# Reading a nanobody interface on IFT25

A phenylalanine on a surface loop, with glutamate and threonine side chains close by, marks this binding site on intraflagellar transport protein 25 homolog (IFT25) from birds of the group Neognathae. The binder facing it was a 115-residue nanobody. All structures and binding outcomes here were computed, and none was checked by experiment.

Target sequence: MKAADWCLSSAGAALVLATSSDEQHPAENVADGSSETFWTTTGMFPQEFIIGFPKCVKISKVAIQCYLVRTLRIERSVSKDPVGFEQCIEKDLQHTEGQLQMEEFPLPDFQATYLRFIIKSAFDHFVSVHRVMAEGTAEDT

Starting nanobody: QLQLVESGGGLVQAGGSMRLSCAASRNIFNLTVGWHRQAPGKQRELVAKIFAGHTYYADSVKGRFTISRDNTKNTVYLQMNSLKVEDTAVYYCAAYRLWDEGTYWGQGTQVTVSS

A model of the two together, with the target as the first chain:
């Protein structure tokens, strides 16, 4: 089976939840395949968003393109509803003024119907998330 | 590529007001845009920047300067009120590309505040 990016809206990914809403920069921007569009936070940390897949997928790599993110936690769920999340990774990211944070997390294969991205802290009073990616293969039923 | 053109500078009396404009050759909606200034013999310093709805101001201009943008005109403004002689500088517009491209700069516009 061919690996694909399951976080793309074109692949059926959906933004299920976002704790911040900026009408001009909605959370759906993380799933359009562009680094130029983004979701931005409008409140106190922690902040989070949840992406749902159209089916259970086996994921081997998660990536994020973001700015000002300090502590990032990624969780997954295999439930049909966005509940029962388990931690995949928690990491402190590096920040360089004027440069996008481009982080890849090659992980042992895991199944997910949902990914949860938790920004626990930031280098400023806001962050932006430009793109998320989950490389993997669809599970046969 | 992206071109930035500043306008609106000139001579103004202390205590006066002035608005600078930074016109972009293409959509800057998703970029960070900032105003920097350089006085004679000094290093260039950030004055204000805007990213989406988030703004930053240097302490020396807080409460006096306001950065804003008009996305329909691809233009960012710096409204400068209560101007002081120490605000005299060349003012530069800058736009950031966050994916390793560095910064785009305008040519600068002179602001001179007379006492």
């Amino acid at each position: 089976m061919k690996a694909a990016d399951w976080c793309l809206s074109s692949a059926g990914a959906a933004l299920v939840l976002a704790t911040s809403s900026d009408e001009q920069h909605p959370a759906e921007n993380v799933a359009d395949g562009s680094s130029e569009t983004f979701w931005t936070t409008t409140g106190m940390f922690p902040q989070e968003f949840i992406i749902g897949f159209p089916k259970c997928v086996k994921i081997s790599k998660v990536a994020i393109q973001c700015y000002l993110v300090r502590t990032l936690r990624i969780e997954r769920s295999v439930s049909k509803d966005p509940v029962g999340f388990e931690q995949c990774i928690e990491k402190d990211l590096q920040h360089t003024e004027g440069q996008l944070q481009m982080e890849e997390f090659p992980l042992p294969d895991f199944q997910a119907t949902y990914l949860r991205f938790i920004i626990k802290s930031a280098f400023d009073h806001f962050v932006s998330v430009h793109r998320v990616m989950a490389e993997g293969t669809a599970e046969d039923t | 590529q992206l071109q930035l053109v500043e306008s609106g500078g000139g001579l103004v009396q202390a205590g006066g007001s002035m608005r600078l404009s930074c016109a972009a050759s293409r959509n800057i909606f998703n970029l960070t845009v900032g105003w920097h200034r350089q006085a004679p013999g000094k290093q260039r310093e950030l004055v204000a920047k805007i990213f989406a709805g988030h703004t930053y101001y240097a302490d020396s201009v807080k409460g006096r300067f306001t950065i804003s943008r008009d996305n329909t005109k691809n233009t960012v403004y710096l409204q400068m009120n209560s101007l002081k002689v120490e605000d005299t500088a060349v003012y530069y517009c800058a736009a950031y590309r966050l994916w390793d491209e560095g910064t785009y700069w305008g040519q600068g516009t002179q602001v001179t505040v007379s006492s």

Numbering runs sequentially along each chain and follows no antibody scheme. Every swap was in the nanobody, and each mutant was compared with the parent sequence, meaning the best design up to that point.

In the starting model, the nanobody's first binding loop, CDR1, lay against target Gln24, His25, Glu36 and Phe38, the phenylalanine just described. CDR2 shared Phe38 and extended to target Thr40 and Phe126, while CDR3 touched target Tyr67 and Glu36.

## Contacts across the binding loops

Making His54Ser, Arg97Asn and Leu98His together lowered predicted binding. In the parent sequence, His54 of CDR2 hydrogen-bonded to target Thr40 and the Thr41 backbone while resting against Phe126. In CDR3, Leu98 met target Tyr67, and Arg97 only grazed target Glu36. The mutant could not be placed reliably on the target. Shortening the histidine or making the leucine polar may have cost it, but the effects could not be separated.

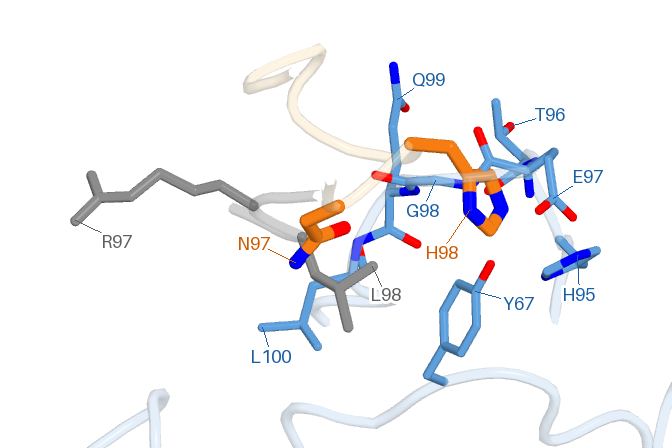
Leu98His and Arg97Asn are overlaid on the parent's pose near target Tyr67, Gly98 and Leu100, with old side chains in gray, new ones in orange and target residues in blue. Here and below, any dashes link polar atoms that lie close in one sampled model; a bond that most other predictions lack is treated as absent in the text.

In simulations of the complex, the mutant with Asn30Tyr, Lys49Tyr and His54Asp was predicted to bind less favorably than the parent sequence. Asn30 in CDR1 had hydrogen-bonded to target His25 and the Glu36 backbone and touched Phe38, while Lys49 in CDR2 had formed a salt bridge with target Glu97. No dependable pose emerged. Extra bulk at position 30, the lost charge at 49 and the missing ring at 54 were all plausible causes.

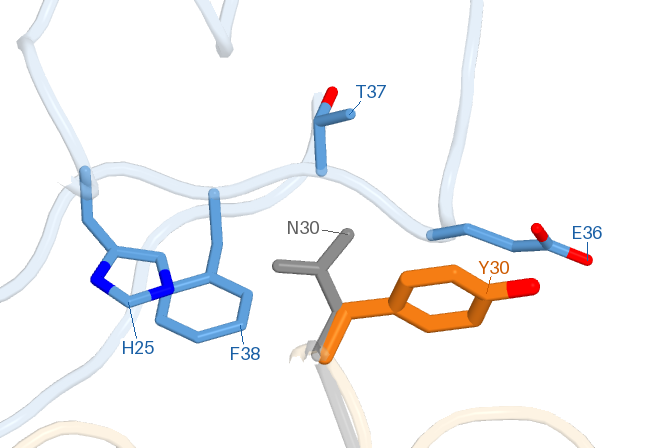
Asn30Tyr is overlaid on the parent's pose beside target His25, Glu36, Thr37 and Phe38.

## CDR3 and its surroundings

Gly102Glu, assessed against the target, gave a loss in predicted affinity. This CDR3 glycine had no lasting contact with the target, and the mutant's placement was uncertain, so contacts did not explain the result.

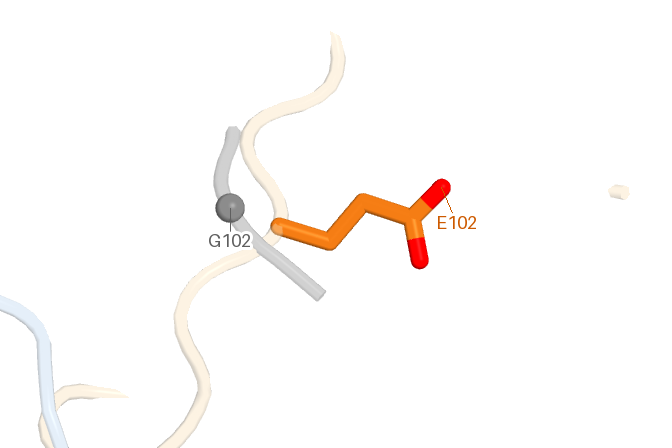
Gly102Glu is shown with no target residue near enough to draw.

Glu101Gly was predicted to be strongly affinity-enhancing. Neither residue at this CDR3 position held a steady contact with the target, so the cause was probably indirect. Glycine allows backbone angles that other residues resist, and the swap also removed a negative charge from a loop that lay near target Glu36. This mutant became the parent sequence.

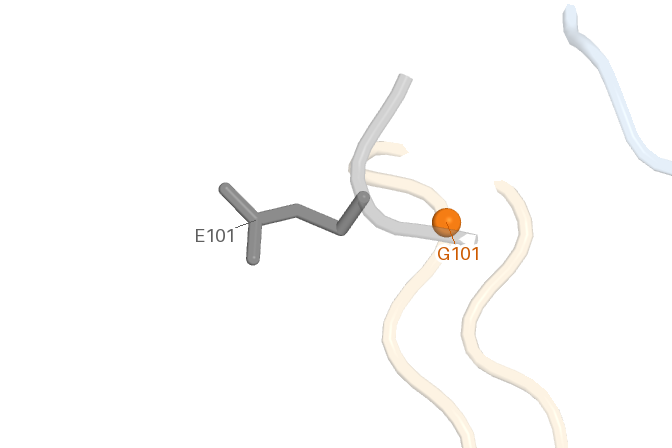
Glu101Gly appears without any target residue in drawing range.

Once Phe29Gly, Asn30Thr and Leu98Ile were in the sequence, computed affinity was much lower. In CDR1, Phe29 had leaned on target Gln24 and His25, and Asn30 had touched target Glu36 and Phe38 while bonding to the Glu36 backbone. Leu98 in this parent reached target Tyr67, Gly98 and Leu100. The mutant had no trustworthy pose. Glycine removes a side chain, and threonine and isoleucine branch close to the backbone, so any of the swaps might have spoiled the fit.

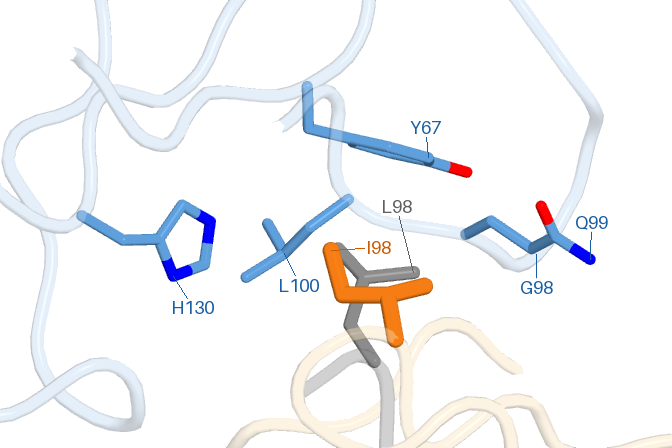
Leu98Ile is shown among target Tyr67, Gly98, Gln99, Leu100 and His130.

For Arg97Ser, Asp100Glu and Gly102Glu together, the predicted binding outlook was positive. None of these CDR3 positions held on to the target before or after. Elsewhere, binder Tyr96 settled against target Gly98 and hydrogen-bonded to its backbone, while binder Asn30 lost its bond to the target Glu36 backbone. The loop may have shifted, though no single swap could be credited. All three were carried forward, including Gly102Glu, which had been unfavorable alone in the starting sequence. A swap that fails in one background can still be part of a better design in another.

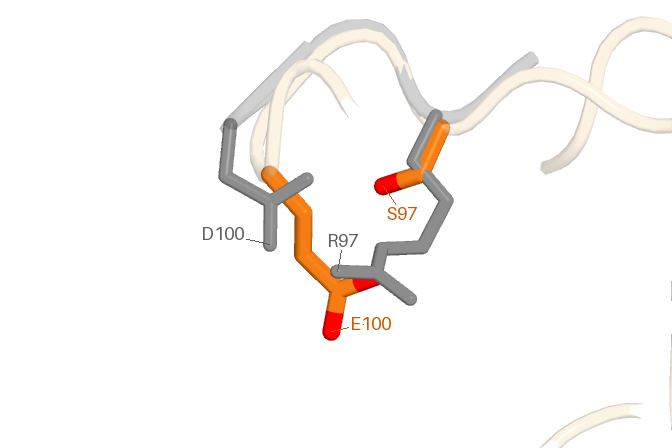
Arg97Ser and Asp100Glu are shown with no target residue close enough to include.

## The face from target His25 to Leu100

Introducing Asn30Tyr, His54Gly and Leu98Met sent predicted binding sharply down. Asn30 had bonded to target His25 and touched Glu36 and Phe38, and His54 had bonded to target Thr40 beside Phe126. Leu98 had nestled against target Tyr67 and the stretch from Gly98 to Leu100. With every binding loop altered and no reliable pose, the loss could not be traced to one swap.

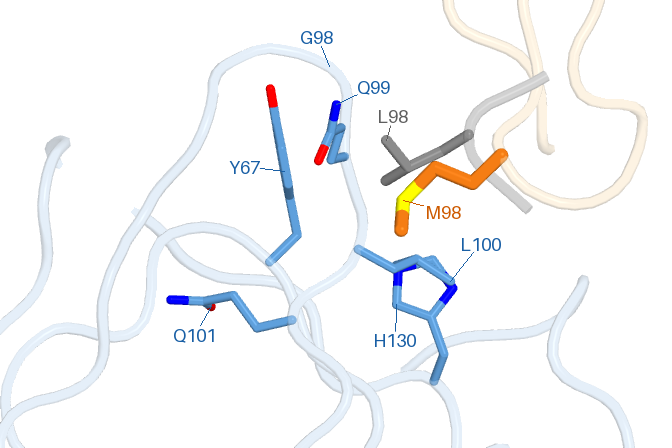
Leu98Met is laid onto the parent's pose near target Tyr67, Gly98, Gln99 and Leu100.

The mutant carrying Phe29Asn, His54Leu and Tyr96Glu was modelled as binding far less favorably than the parent sequence. Each swap removed a ring: Phe29 from target Gln24 and His25, His54 from target Thr40 and Phe126, and Tyr96 from target Gly98. Lost packing and hydrogen bonds were a reasonable guess, but the new complex was too uncertain to confirm it.

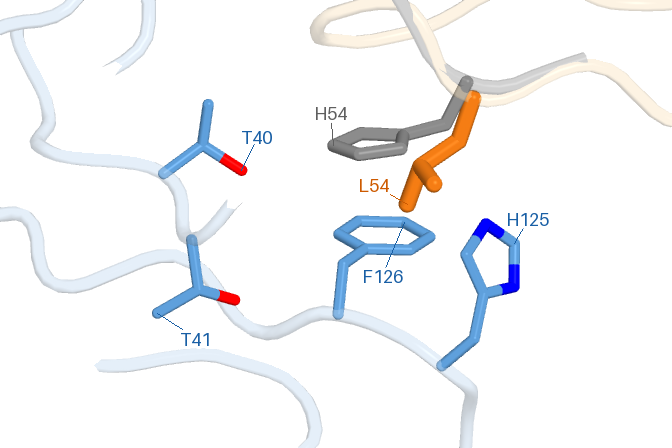
His54Leu is superimposed on the parent's pose beside target Thr40, Thr41, His125 and Phe126.

Trp99Phe, evaluated against the target, gave essentially no change in predicted affinity. The smaller ring in CDR3 lay against target Ser35 and Glu36 as tryptophan had, and the backbone of binder Phe29 gained a hydrogen bond to target His25. Tryptophan's extra size appeared unnecessary here, but the parent sequence kept Trp99.

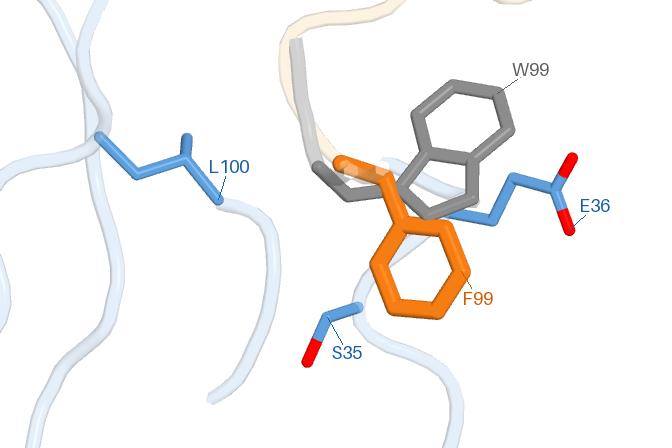
Trp99Phe is shown with target Ser35, Glu36 and Leu100.

The combination of Phe29Leu, Tyr96Thr and Leu98Arg was predicted to be strongly affinity-lowering. Leu29 preserved the packing against target Gln24 and His25 and added a backbone hydrogen bond to the latter. However, Thr96 no longer engaged target Gly98, and Arg98 kept only target Tyr67. Elsewhere, binder Phe51 left target Ser128, binder Trp99 exchanged target Ser35 for Phe38 and Leu100, and binder Asn30 traded packing against target Glu36 for a bond to its backbone. Releasing the target's Gly98 to Leu100 stretch seemed the likeliest cost, although no swap was isolated.

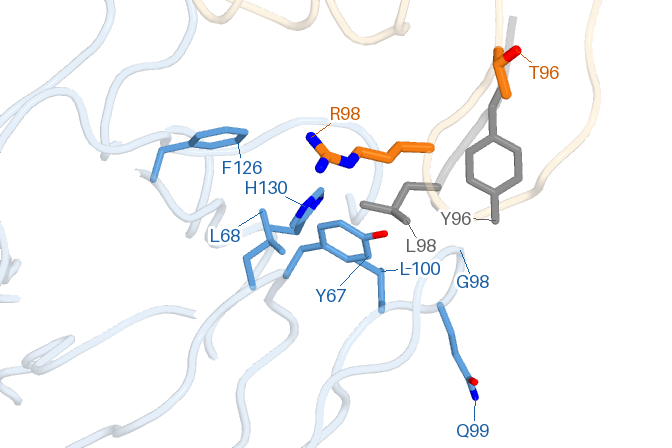
Leu98Arg and Tyr96Thr are shown near target Tyr67, Gly98, Gln99 and Leu100.

## CDR2 beside target Phe38 and Thr40

With His54Gln alone in place, expected affinity was far lower. Histidine had both hydrogen-bonded to target Thr40 and packed against Phe126, and the mutant found no convincing pose. Glutamine can form similar hydrogen bonds but is flexible and has no ring, which suggested that polarity was not enough.

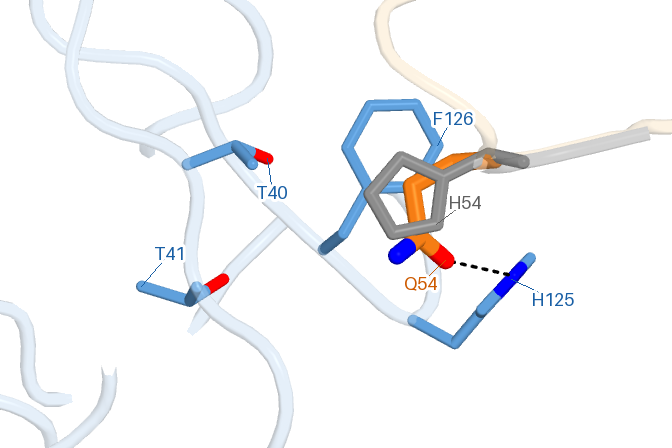
His54Gln is shown beside target Thr40, Thr41, His125 and Phe126.

The computed binding outlook for His54Phe was strongly negative. Phenylalanine offered a ring for target Phe126 but no side-chain hydrogen bond for target Thr40, and its placement was unresolved. Taken with the glutamine result, this implied that the position needed a compact ring and a polar atom together.

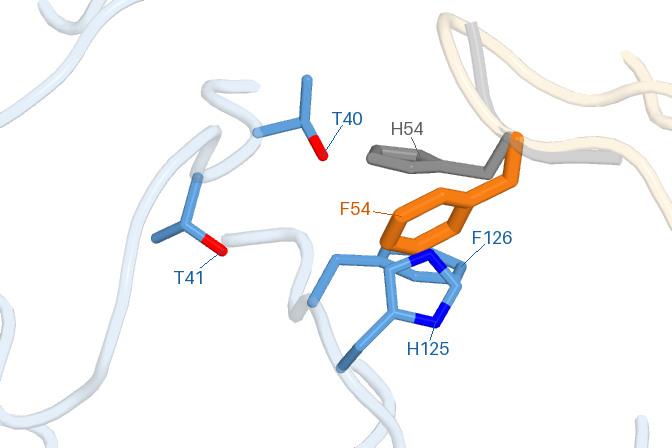
His54Phe is overlaid on the parent's pose near target Thr40, Thr41, His125 and Phe126.

Making Ala52Leu reduced predicted binding greatly. The alanine's methyl group in CDR2 had fitted against target His25 and Phe38. Leucine probably needed more room than those rings allowed, although there was no reliable pose to demonstrate a clash.

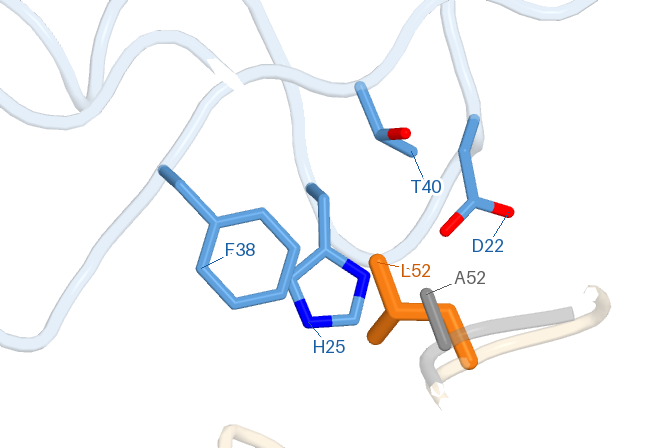
Ala52Leu is laid onto the parent's pose among target Asp22, His25, Phe38 and Thr40.

In simulations, the mutant with His54Arg, Tyr96Ser and Leu98Gly was predicted to bind much less favorably than the parent sequence. It replaced the histidine at target Thr40 and Phe126 and cut back the CDR3 side chains that had covered target Tyr67 and Gly98 to Leu100. The complex was poorly defined, and damage at either patch could have been responsible.

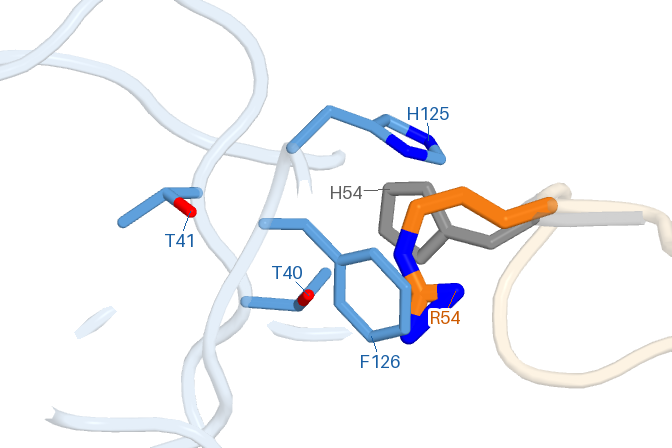
His54Arg is superimposed on the parent's pose beside target Thr40, Thr41, His125 and Phe126.

His54Arg, assessed by itself, gave a large loss in predicted affinity, so this swap needed no CDR3 changes to do harm. Again no firm pose emerged. Arginine has a flat, hydrogen-bonding tip, but its length and charge presumably did not suit the spot by target Thr40 and Phe126.

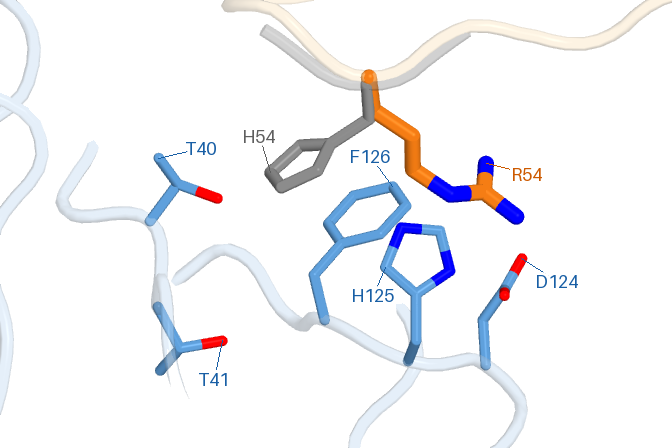
His54Arg is overlaid on the parent's pose with target Thr40, Thr41, Asp124, His125 and Phe126.

## CDR1 beside target Gln24 and His25

Once Phe29Arg was in the sequence, predicted affinity was higher. Phenylalanine had packed against target Gln24 and His25, whereas arginine kept the Gln24 packing and hydrogen-bonded through its backbone to His25. Asn71 in the nanobody framework lost a hydrogen bond to target Gln24. The backbone bond was unlikely to be the whole explanation, since it had also appeared in mutants that did not improve. Arginine may simply have suited this polar loop, which includes target Asp22, better than a hydrophobic ring. The swap joined the parent sequence.

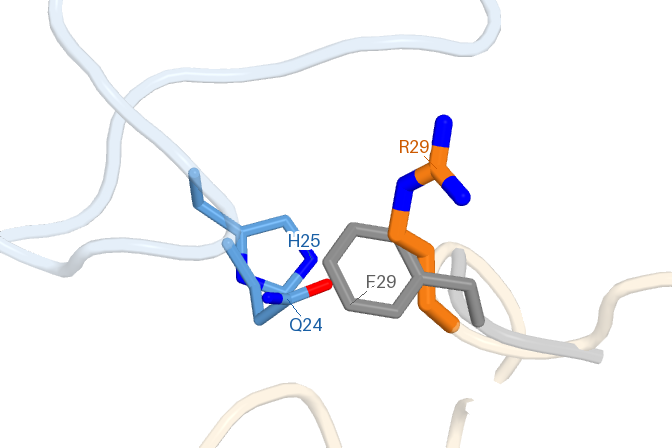
Phe29Arg is shown next to target Gln24 and His25.

For Arg29Gly, Asn30Lys and Trp99Phe together, the modelled binding outlook was strongly negative. Arg29 had lain against target Gln24, Asn30 had bonded to target His25 beside Glu36 and Phe38, and Trp99 had covered target Ser35 and Glu36. The mutant could not be positioned with confidence. Because Trp99Phe had been about neutral in the previous parent, suspicion fell on the CDR1 swaps, without distinguishing between them.

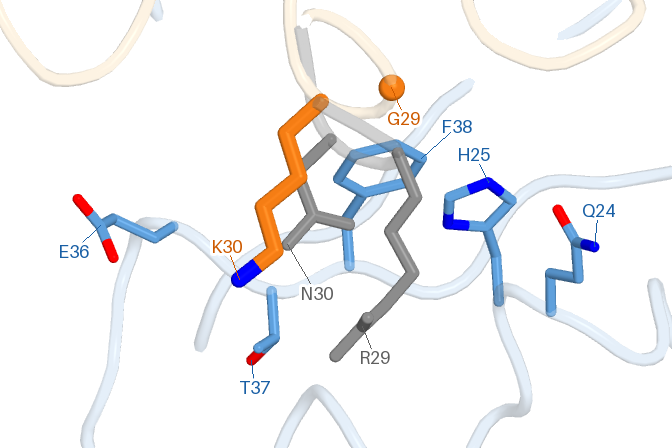
Asn30Lys and Arg29Gly are shown near target Gln24, His25, Glu36 and Phe38.

## The whole interface

The best design of the series carried Phe29Arg, Arg97Ser, Asp100Glu, Glu101Gly and Gly102Glu. Its predicted binding was far better than that of the starting nanobody, and its interface was modelled with confidence.

Final sequence: QLQLVESGGGLVQAGGSMRLSCAASRNIRNLTVGWHRQAPGKQRELVAKIFAGHTYYADSVKGRFTISRDNTKNTVYLQMNSLKVEDTAVYYCAAYSLWEGETYWGQGTQVTVSS

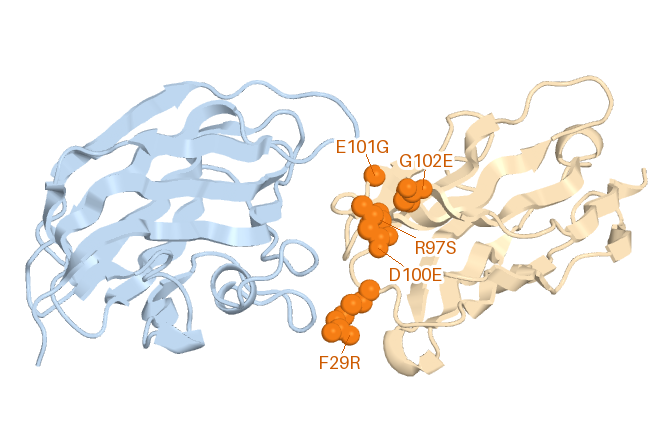
The final complex is shown with the target in pale blue, the binder in pale orange and the side chains that differ from the start as orange spheres.

Around target Phe38, the predictions favored a close fit: a small polar Asn30 bonding to target His25, an aromatic Phe51 reaching target Phe126 and Ser128, and a tiny Ala52. Binder His54 supplied a ring against target Phe126 and hydrogen bonds to target Thr40 and the Thr41 backbone. The evidence was most direct for positions 52 and 54, because Asn30 changed only alongside other residues and Phe51 was never varied. The starting salt bridge from binder Lys49 was absent from the final interface.

In CDR1, the predictions preferred arginine to phenylalanine at position 29. In CDR3, they favored designs with Tyr96 bonding to the target Gly98 backbone and a hydrophobic Leu98 against target Tyr67 and Leu100, and they accepted either tryptophan or phenylalanine at 99. They also strongly preferred glycine to glutamate at 101, despite its lack of steady contact. The changes they argued against were replacing His54, adding bulk at Ala52, and altering several contact residues together, particularly sets that included binder Asn30, Tyr96 or Leu98.